Target, a Suppressor of fused-like domain-containing protein from Kineococcus: MSSEAPPPTDAEVRMARFVGEQLVPDGRPEIEEHLNRDGTRSLDVLTARDAPAAGFTSVSTLTLHRAPNRVDGSDVRVELVTVLGGVEPRLATGLLVASAFAAVGEAWPLRPGTVFPGVVADLLGGRTEHLLLTAPGTFPRLARYRLEADEFQGGTEVRWLQAVPLHEGERRFLLDRGLDALETRLAEAEVEFHDVGRDPLPL

Starting binder, a nanobody: QVQLVESGGGLVQAGGSLRLSCAASGITVSKSSMAWYRQDPGKQRALVARIFSSGSTNYDDSVKGRFTISRDNAKNTVHLQMNSLKPEDTAVYYCNAFKIIKLGEYWGQGTQVTVSS

The two are predicted to dock like this:
């Protein structure tokens, strides 16, 4: 028998509507439930095709916040978002889903600077190999959201982290020089982070 | 100031070919998502072809196999090679540049393509 997730609360429905408005203000996103491999965990995911422009896919998790996320002794509730160009929508969705389930299953702390090793190479075959979590620069209103209290929980702050494809050399630079240094170099070069096939930053 | 200037449009018989060019200034085509869109009278602009900074491409199904998007990084130009043209390819074609950082989008003035039967 498969695990059954609770239905969304009214607060979660309002949050999902807000996410849709940020990702695809003039369109209709798709929301689907995804199960992990053994069916014991569930994740609701919003997929926006042709967003922010034709040929791109934007994807956000909607129920990852239900899992605890311990960062330096505090419980910081998060969701993930990504934007990919020229990738089949199902593959873009699958990349974010696989990353979220891996993190929950291994209890990885999710914060800016977290890396999912190898997931881009394994799932998409792109020249970039990894995913990096960073602040949601493409969707700045997702930086934080107040999930209102309901009859089952007392309210919490949810923060989005944006997942971007990363080269191995950039991962090494991150480990050596830190996230701020890497983000400065990426911004200066105007890196097209949606592109899994992009050239590596010359470091 | 970003400026995109299209050229190469015109009148051509069905089955013929045209090559559209987009000269860019104020933006580097090799570091941008460049595209060609078309607009039919009374309709919204629709994607025809996109080339990403990596060189990967994406085409509308109606033009796959007939049109090729390419770029010349040294000249900072983007091209659309249009082969086996049909009357339904008649439209105004626009060059588009998109930078996902800051969601910057830029358009040319458009060039008319007319395919006679």
């Amino acid at each position: 028998m498969s695990s059954e997730a609770p239905p969304p609360t009214d607060a979660e429905v309002r949050m999902a509507r807000f996410v849709g408005e940020q990702l695809v203000p003039d369109g209709r996103p798709e929301i689907e439930e995804h199960l992990n491999r053994d069916g014991t965990r569930s994740l609701d995911v919003l997929t926006a095709r042709d967003a922010p422009a034709a040929g791109f896919t934007s994807v956000s998790t909607l129920t990852l916040h239900r899992a605890p996320n311990r960062v330096d002794g505090s419980d910081v509730r998060v969701e993930l978002v990504t934007v990919l160009g020229g990738v089949e929508p199902r593959l873009a969705t699958g990349l974010l889903v696989a990353s979220a389930f891996a993190a929950v299953g291994e209890a990885w702390p999710l914060r800016p600077g977290t890396v999912f090793p190898g997931v881009v190479a394994d799932l998409l075959g792109g020249r970039t190999e990894h995913l990096l979590l960073t602040a949601p620069g493409t969707f700045p209103r997702l930086a934080r959201y107040r999930l209102e209290a309901d009859e089952f929980q007392g309210g919490t702050e949810v923060r989005w982290l944006q997942a971007v494809p990363l080269h191995e050399g950039e991962r090494r630079f991150l480990l050596d020089r830190g996230l701020d240094a890497l983000e400065t170099r990426l911004a200066e070069a105007e890196v097209e982070f949606h592109d899994v096939g992009r050239d590596p930053l010359p470091l | 100031q970003v400026q995109l200037v299209e050229s190469g449009g015109g009148l051509v018989q069905a089955g013929g070919s045209l090559r559209l060019s987009c000269a860019a200034s104020g933006i580097t085509v090799s570091k941008s998502s460049m595209a060609w869109y078309r607009q039919d009278p009374g309709k919204q602009r629709a994607l025809v072809a996109r080339i990403f900074s990596s060189g990967s491409t994406n085409y509308d199904d109606s033009v796959k196999g007939r049109f090729t998007i390419s770029r010349d990084n040294a000249k900072n130009t983007v091209h659309l090679q249009m082969n086996s043209l049909k009357p339904e390819d008649t439209a105004v074609y626009y060059c588009n540049a998109f930078k996902i950082i800051k969601l910057g989008e830029y358009w040319g003035q458009g060039t008319q393509v007319t395919v006679s039967s």

Residues are numbered sequentially along each chain. The site joins two target strands, bearing Phe56, Val83 and Gly85, with the loops around Pro52 to Gly55 and Glu190 to Arg198. The nanobody meets it mainly through CDR2 and CDR3, and its starting sequence serves as the initial running best. All structures and binding changes described here come from computation, not measurement.

Taken alone, the Ile101 to Thr variant may well bind less tightly than the running best. In CDR3, Ile101 lies against the target's Glu190 and Phe193. With Thr, the complex cannot be placed reliably, so the loss of nonpolar surface is only a possible explanation. Ile stays.

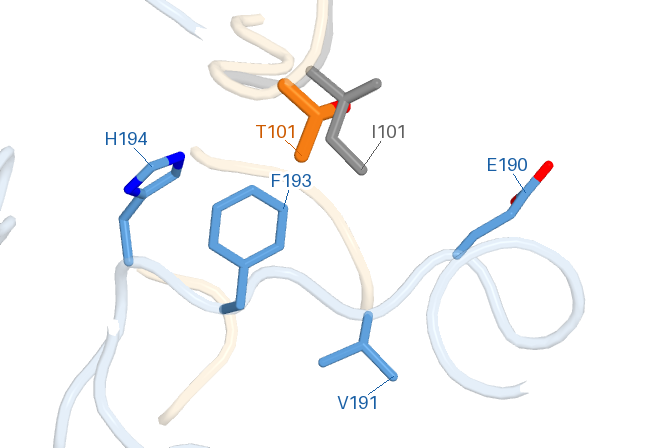
Ile101 to Thr near target Glu190 and Phe193, with the old side chain gray, the new one orange and target residues blue. In every panel, a dashed line is a polar contact in that particular model; the description keeps to bonds found in a majority of the models.

Swapped into the running best, Phe52 to Tyr boosts predicted binding and is kept. This CDR2 ring still covers target Phe56, Gly85 and Gly86, but trades contact with His194 for Gly55 and hydrogen-bonds to the backbone of Gly55 and Gly86. Glycines leave the main chain accessible, which probably suits a ring tipped with a hydroxyl.

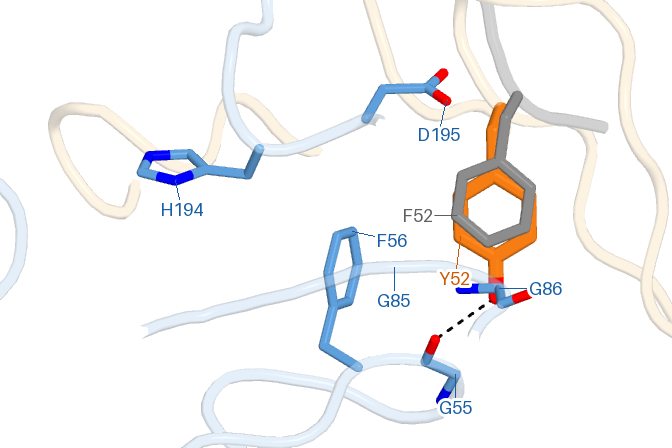
Phe52 to Tyr with target Gly55, Phe56, Gly85 and Gly86.

The Ile100 to Val variant looks like a better binder in the model and becomes the running best. The shorter CDR3 side chain gives up target Pro52 but retains Phe56, Val83 and His194. Its backbone, already bonded to target Glu192, now also bonds to Thr138, while binder Ser33 meets Phe56. One carbon fewer may let the loop settle closer.

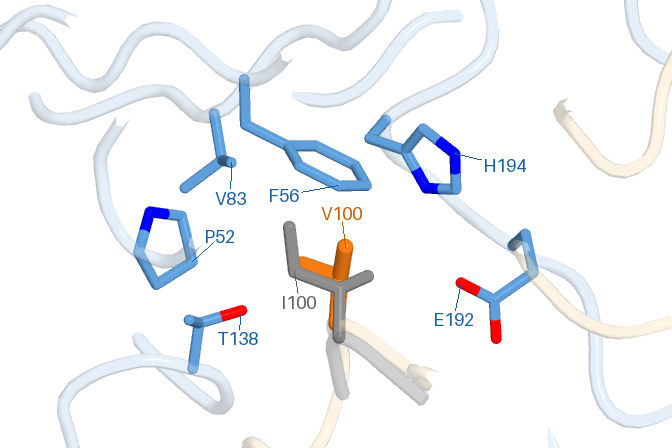
Ile100 to Val with target Phe56, Val83, Thr138 and Glu192.

Computationally, the variant carrying Ser54 to Thr and Phe98 to Met binds very unfavorably compared with the running best, and is dropped. Ser54 in CDR2 hydrogen-bonds to target Asp195 and touches Gly197, while Phe98 in CDR3 covers Pro52, Ala53 and Phe56. No dependable arrangement emerges for the variant, and neither mutation can be singled out.

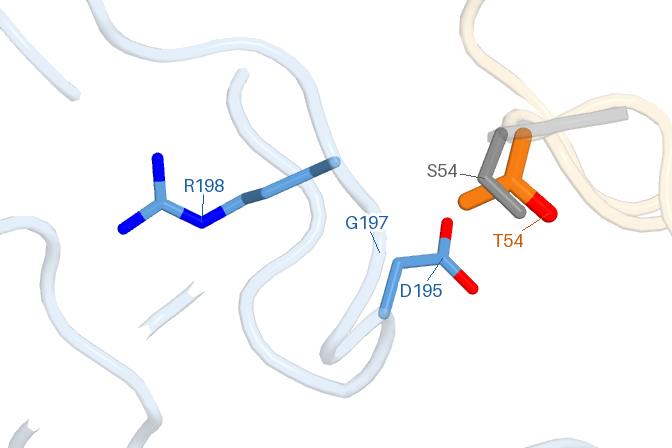
Ser54 to Thr near target Asp195 and Gly197.

Built from the running best, the variant with Ser53 to Leu and Phe98 to Leu is predicted to be the weaker binder and is set aside. In CDR2, Leu53 replaces serine's side-chain hydrogen bond to target Asp195 with a backbone one and lies among Glu192, Asp195 and Arg198, charged company for a hydrocarbon. Leu98 reaches only Phe56. Binder Ile101 gains backbone bonds, but Tyr52 loses its bond to target Gly86 and Lys99 its salt bridge to Glu192, which may outweigh them.

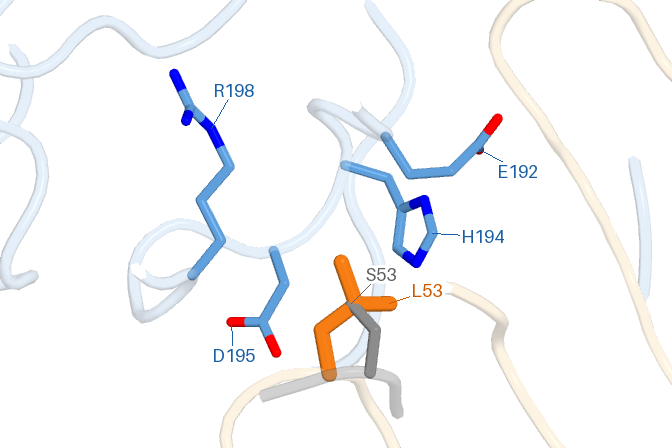
Ser53 to Leu with target Glu192, Asp195 and Arg198.

With Asn58 to Leu, the binder is predicted to outperform the running best, and the mutation is carried forward. Either side chain at this CDR2 position only grazes target Gly55, so the contacts do not explain the gain.

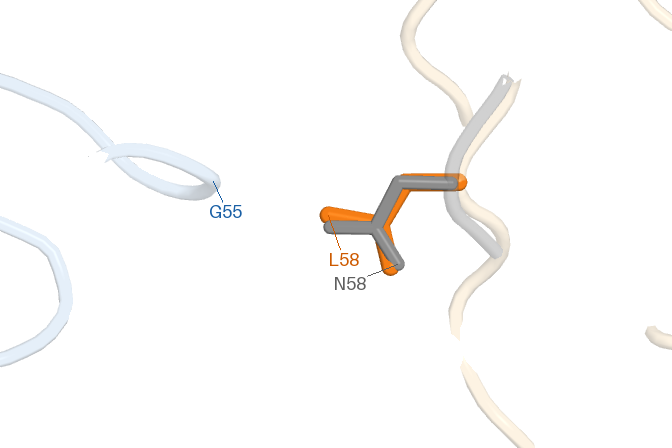
Asn58 to Leu beside target Gly55.

Taken as a pair, Ser54 to Glu and Ile101 to Ser may well leave the binder far weaker than the running best. Glu54 loses the hydrogen bonds to target Asp195 and puts like charges together. Ser101 exchanges packing on target Phe193 for a hydrogen bond to Glu192. The binder shifts, and its Val100 parts from target Thr138. Either mutation could be responsible, and neither is kept.

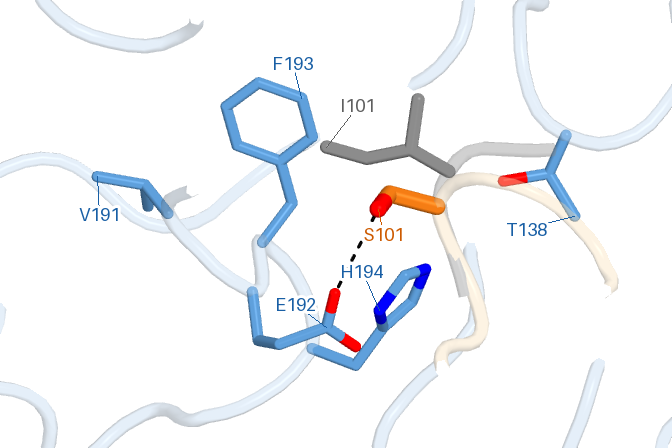
Ile101 to Ser with target Thr138, Glu192 and Phe193.

Introduced together, Arg50 to Leu and Tyr52 to Phe severely impair modelled binding and are discarded. Arg50 in CDR2 bonds to the backbone of target Ala54 and rests on Phe56, whereas Leu merely brushes Ala54. Phe52 preserves the ring packing but cannot bond to Gly55 or Gly86. The likely cost is three lost links to the target's backbone, although the share of each mutation is unknown.

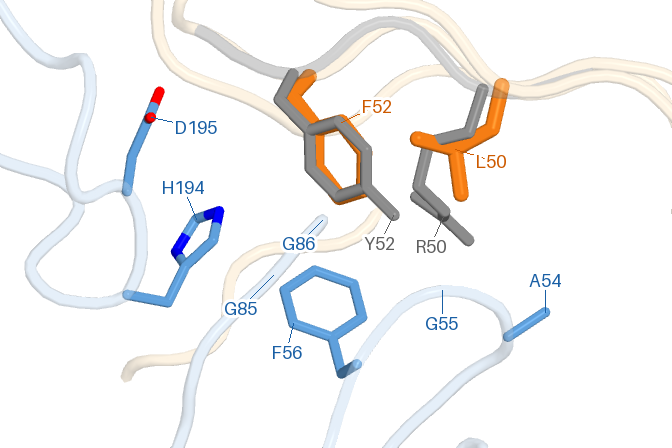
Arg50 to Leu and Tyr52 to Phe with target Ala54, Gly55, Phe56 and Gly86.

The variant with Ser56 to Lys and Ile101 to Arg looks, by prediction, like a better binder and takes over as the running best. Ser56 in CDR2 has no lasting partner, but Lys reaches target Gly86 and bonds to its backbone. Arg101 keeps the packing on target Phe193 and adds a bond to the backbone of Val191, and binder Lys99 gains a salt bridge to Glu190. Long cationic side chains plausibly suit this acidic surface, though the credit cannot be divided.

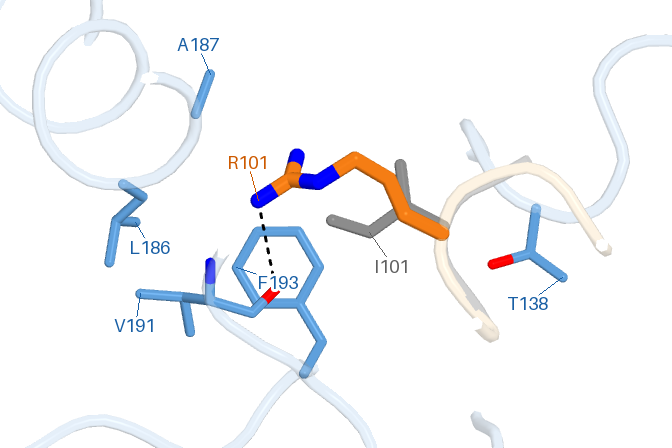
Ile101 to Arg with target Val191 and Phe193.

In the calculation, the binder carrying Arg50 to Lys and Lys99 to Ser compares very poorly with the running best, which stands. Lys50 still bonds to the backbone of target Ala54 but packs against Gly55 instead of Phe56. In CDR3, Ser99 offers a hydrogen bond to Glu192 in place of the salt bridge to Glu190. Binder Arg101 picks up contacts, while Val100 loses its bond to target Thr138. The missing charge and the lost aromatic contact may both matter.

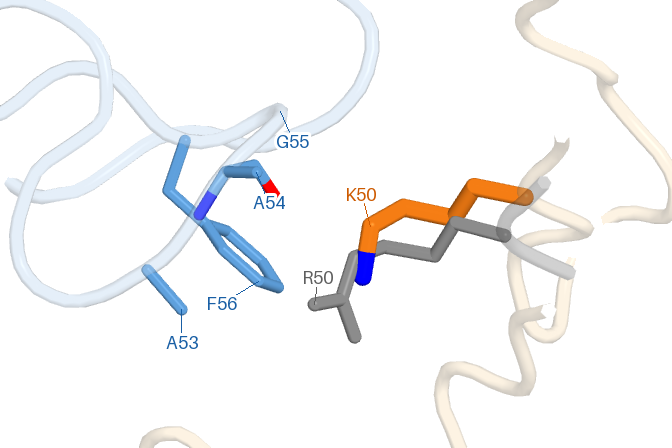
Arg50 to Lys with target Ala54, Gly55 and Phe56.

Made from the running best, the variant with Lys56 to His and Val100 to His is expected to be much the weaker binder and goes no further. His56 lets go of target Gly86. His100 bonds to Glu192 and lies against Phe193 and His194, but abandons Phe56, Val83 and the backbone bond to Thr138. A polar ring seems ill suited to valine's nonpolar niche, though it is not tested alone.

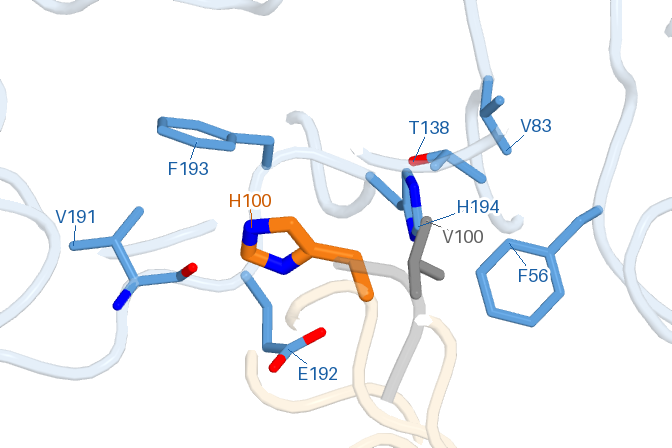
Val100 to His with target Phe56, Val83, Glu192 and Phe193.

With Phe98 to Pro, the binder is predicted to underperform the running best by a wide margin, so Phe remains. The ring that covers target Pro52, Ala53 and Phe56 is gone, and the model finds no convincing complex. Proline also restricts the backbone and removes an amide hydrogen, which may distort the base of CDR3.

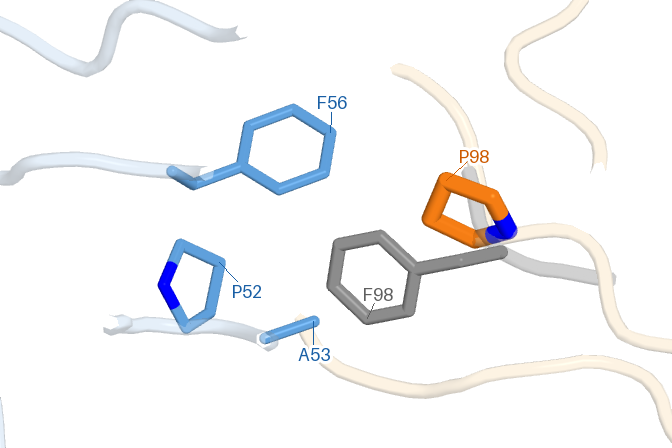
Phe98 to Pro near target Pro52, Ala53 and Phe56.

On its own, the Ser53 to Lys variant may well bind far less tightly than the running best, and it is not retained. Ser53 bonds to target Asp195 through both side chain and backbone. Lys loses both bonds, stays against Glu192 and reaches the backbone of Glu190. Despite the nearby acids it forms no salt bridge, suggesting that small size counts for more than charge here.

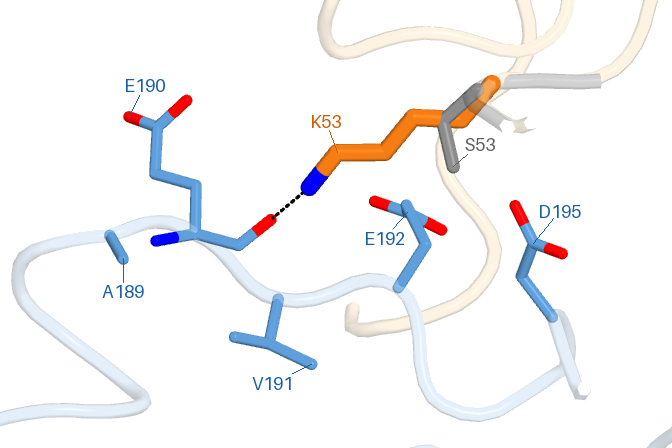
Ser53 to Lys with target Glu190, Glu192 and Asp195.

Placed in the running best, Lys56 to Asn and Phe98 to Leu boost predicted binding, and both are adopted. Asn56 leaves target Gly86 and only skims Asp195 and Gly197, while Leu98 keeps Phe56 but not Pro52 or Ala53. The benefit may be indirect, since binder Arg101 gains hydrogen bonds to target Glu192 and the backbone of Leu186. Leu98 also appeared in the weaker Leu53 variant, so that earlier loss may stem from Leu53 or from the different background.

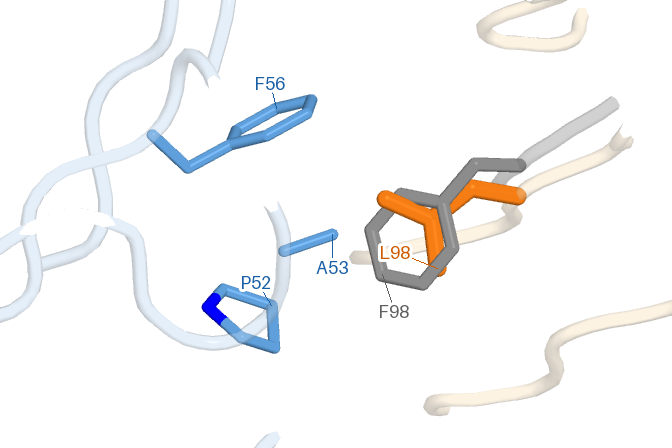
Phe98 to Leu with target Pro52, Ala53 and Phe56.

The Ser54 to Gly variant looks neither better nor worse in the model, and Ser is retained. Gly preserves the backbone hydrogen bond to target Asp195 while losing the side-chain bond and the contact with Gly197. The serine side chain therefore seems to add little.

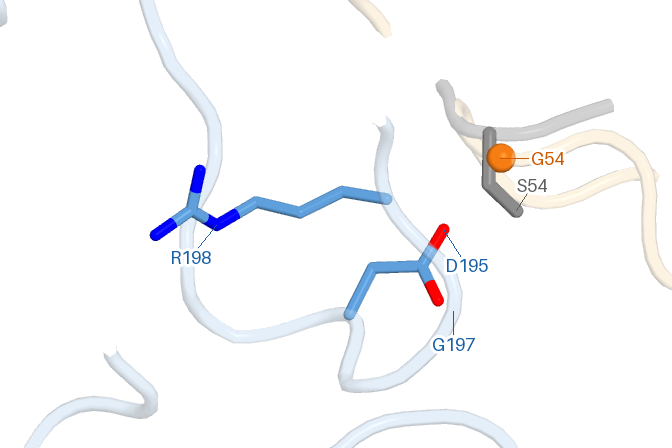
Ser54 to Gly with target Asp195 and Gly197.

Computationally, the binder carrying Glu105 to Tyr binds unfavorably compared with the running best, so Glu stays. At this CDR3 position, Glu scarcely meets target Ala53, whereas Tyr packs against Pro52 and bonds to its backbone. However, binder Lys99 loses its salt bridge to target Glu190, which may cost more than the new contacts supply.

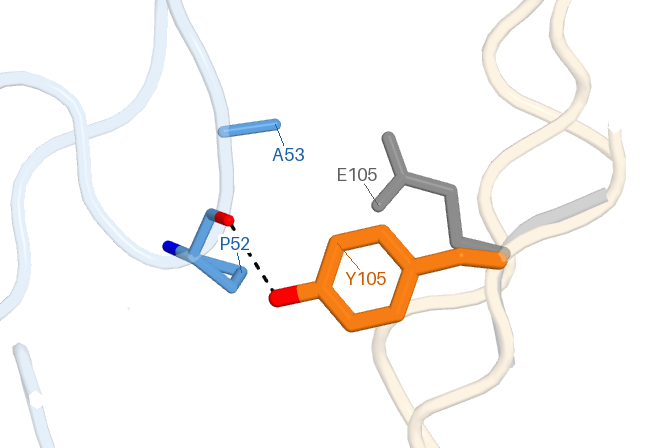
Glu105 to Tyr with target Pro52 and Ala53.

The best design overall carries Phe52 to Tyr, Ser56 to Asn, Asn58 to Leu, Phe98 to Leu, Ile100 to Val and Ile101 to Arg. It is predicted to bind far better than the starting nanobody, with a confidently modelled interface.

Final sequence: QVQLVESGGGLVQAGGSLRLSCAASGITVSKSSMAWYRQDPGKQRALVARIYSSGNTLYDDSVKGRFTISRDNAKNTVHLQMNSLKPEDTAVYYCNALKVRKLGEYWGQGTQVTVSS

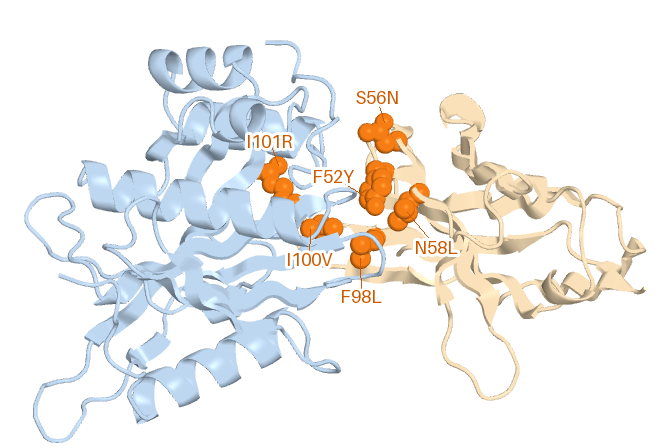
The whole final complex, with the target pale blue, the binder pale orange and side chains that differ from the start as orange spheres.

The predictions favor a binder that surrounds the target's Phe56 and hydrogen-bonds to the exposed backbone nearby. In CDR2, this means Arg50 reaching target Ala54, a Tyr52 hydroxyl for Gly55 and Gly86, and small residues at 53 and 54 beside Asp195. In CDR3, it means a nonpolar residue such as Leu at 98, a compact Val100 against target Phe56, Val83 and His194, and a positive Lys99 for Glu190 and Glu192. A long Arg101 appears useful for lying along target Phe193 while bonding to backbone. Binder positions 56 and 58 make little direct contact in the final design.

The predictions disfavor large side chains at binder position 53, proline at 98, small polar residues at 101 and tyrosine at 105. With less certainty, because the mutations came in pairs, they also argue against replacing Arg50 or Lys99, an acid at 54 and a polar ring at 100. A new contact is a poor guide by itself when it displaces an existing salt bridge or backbone bond.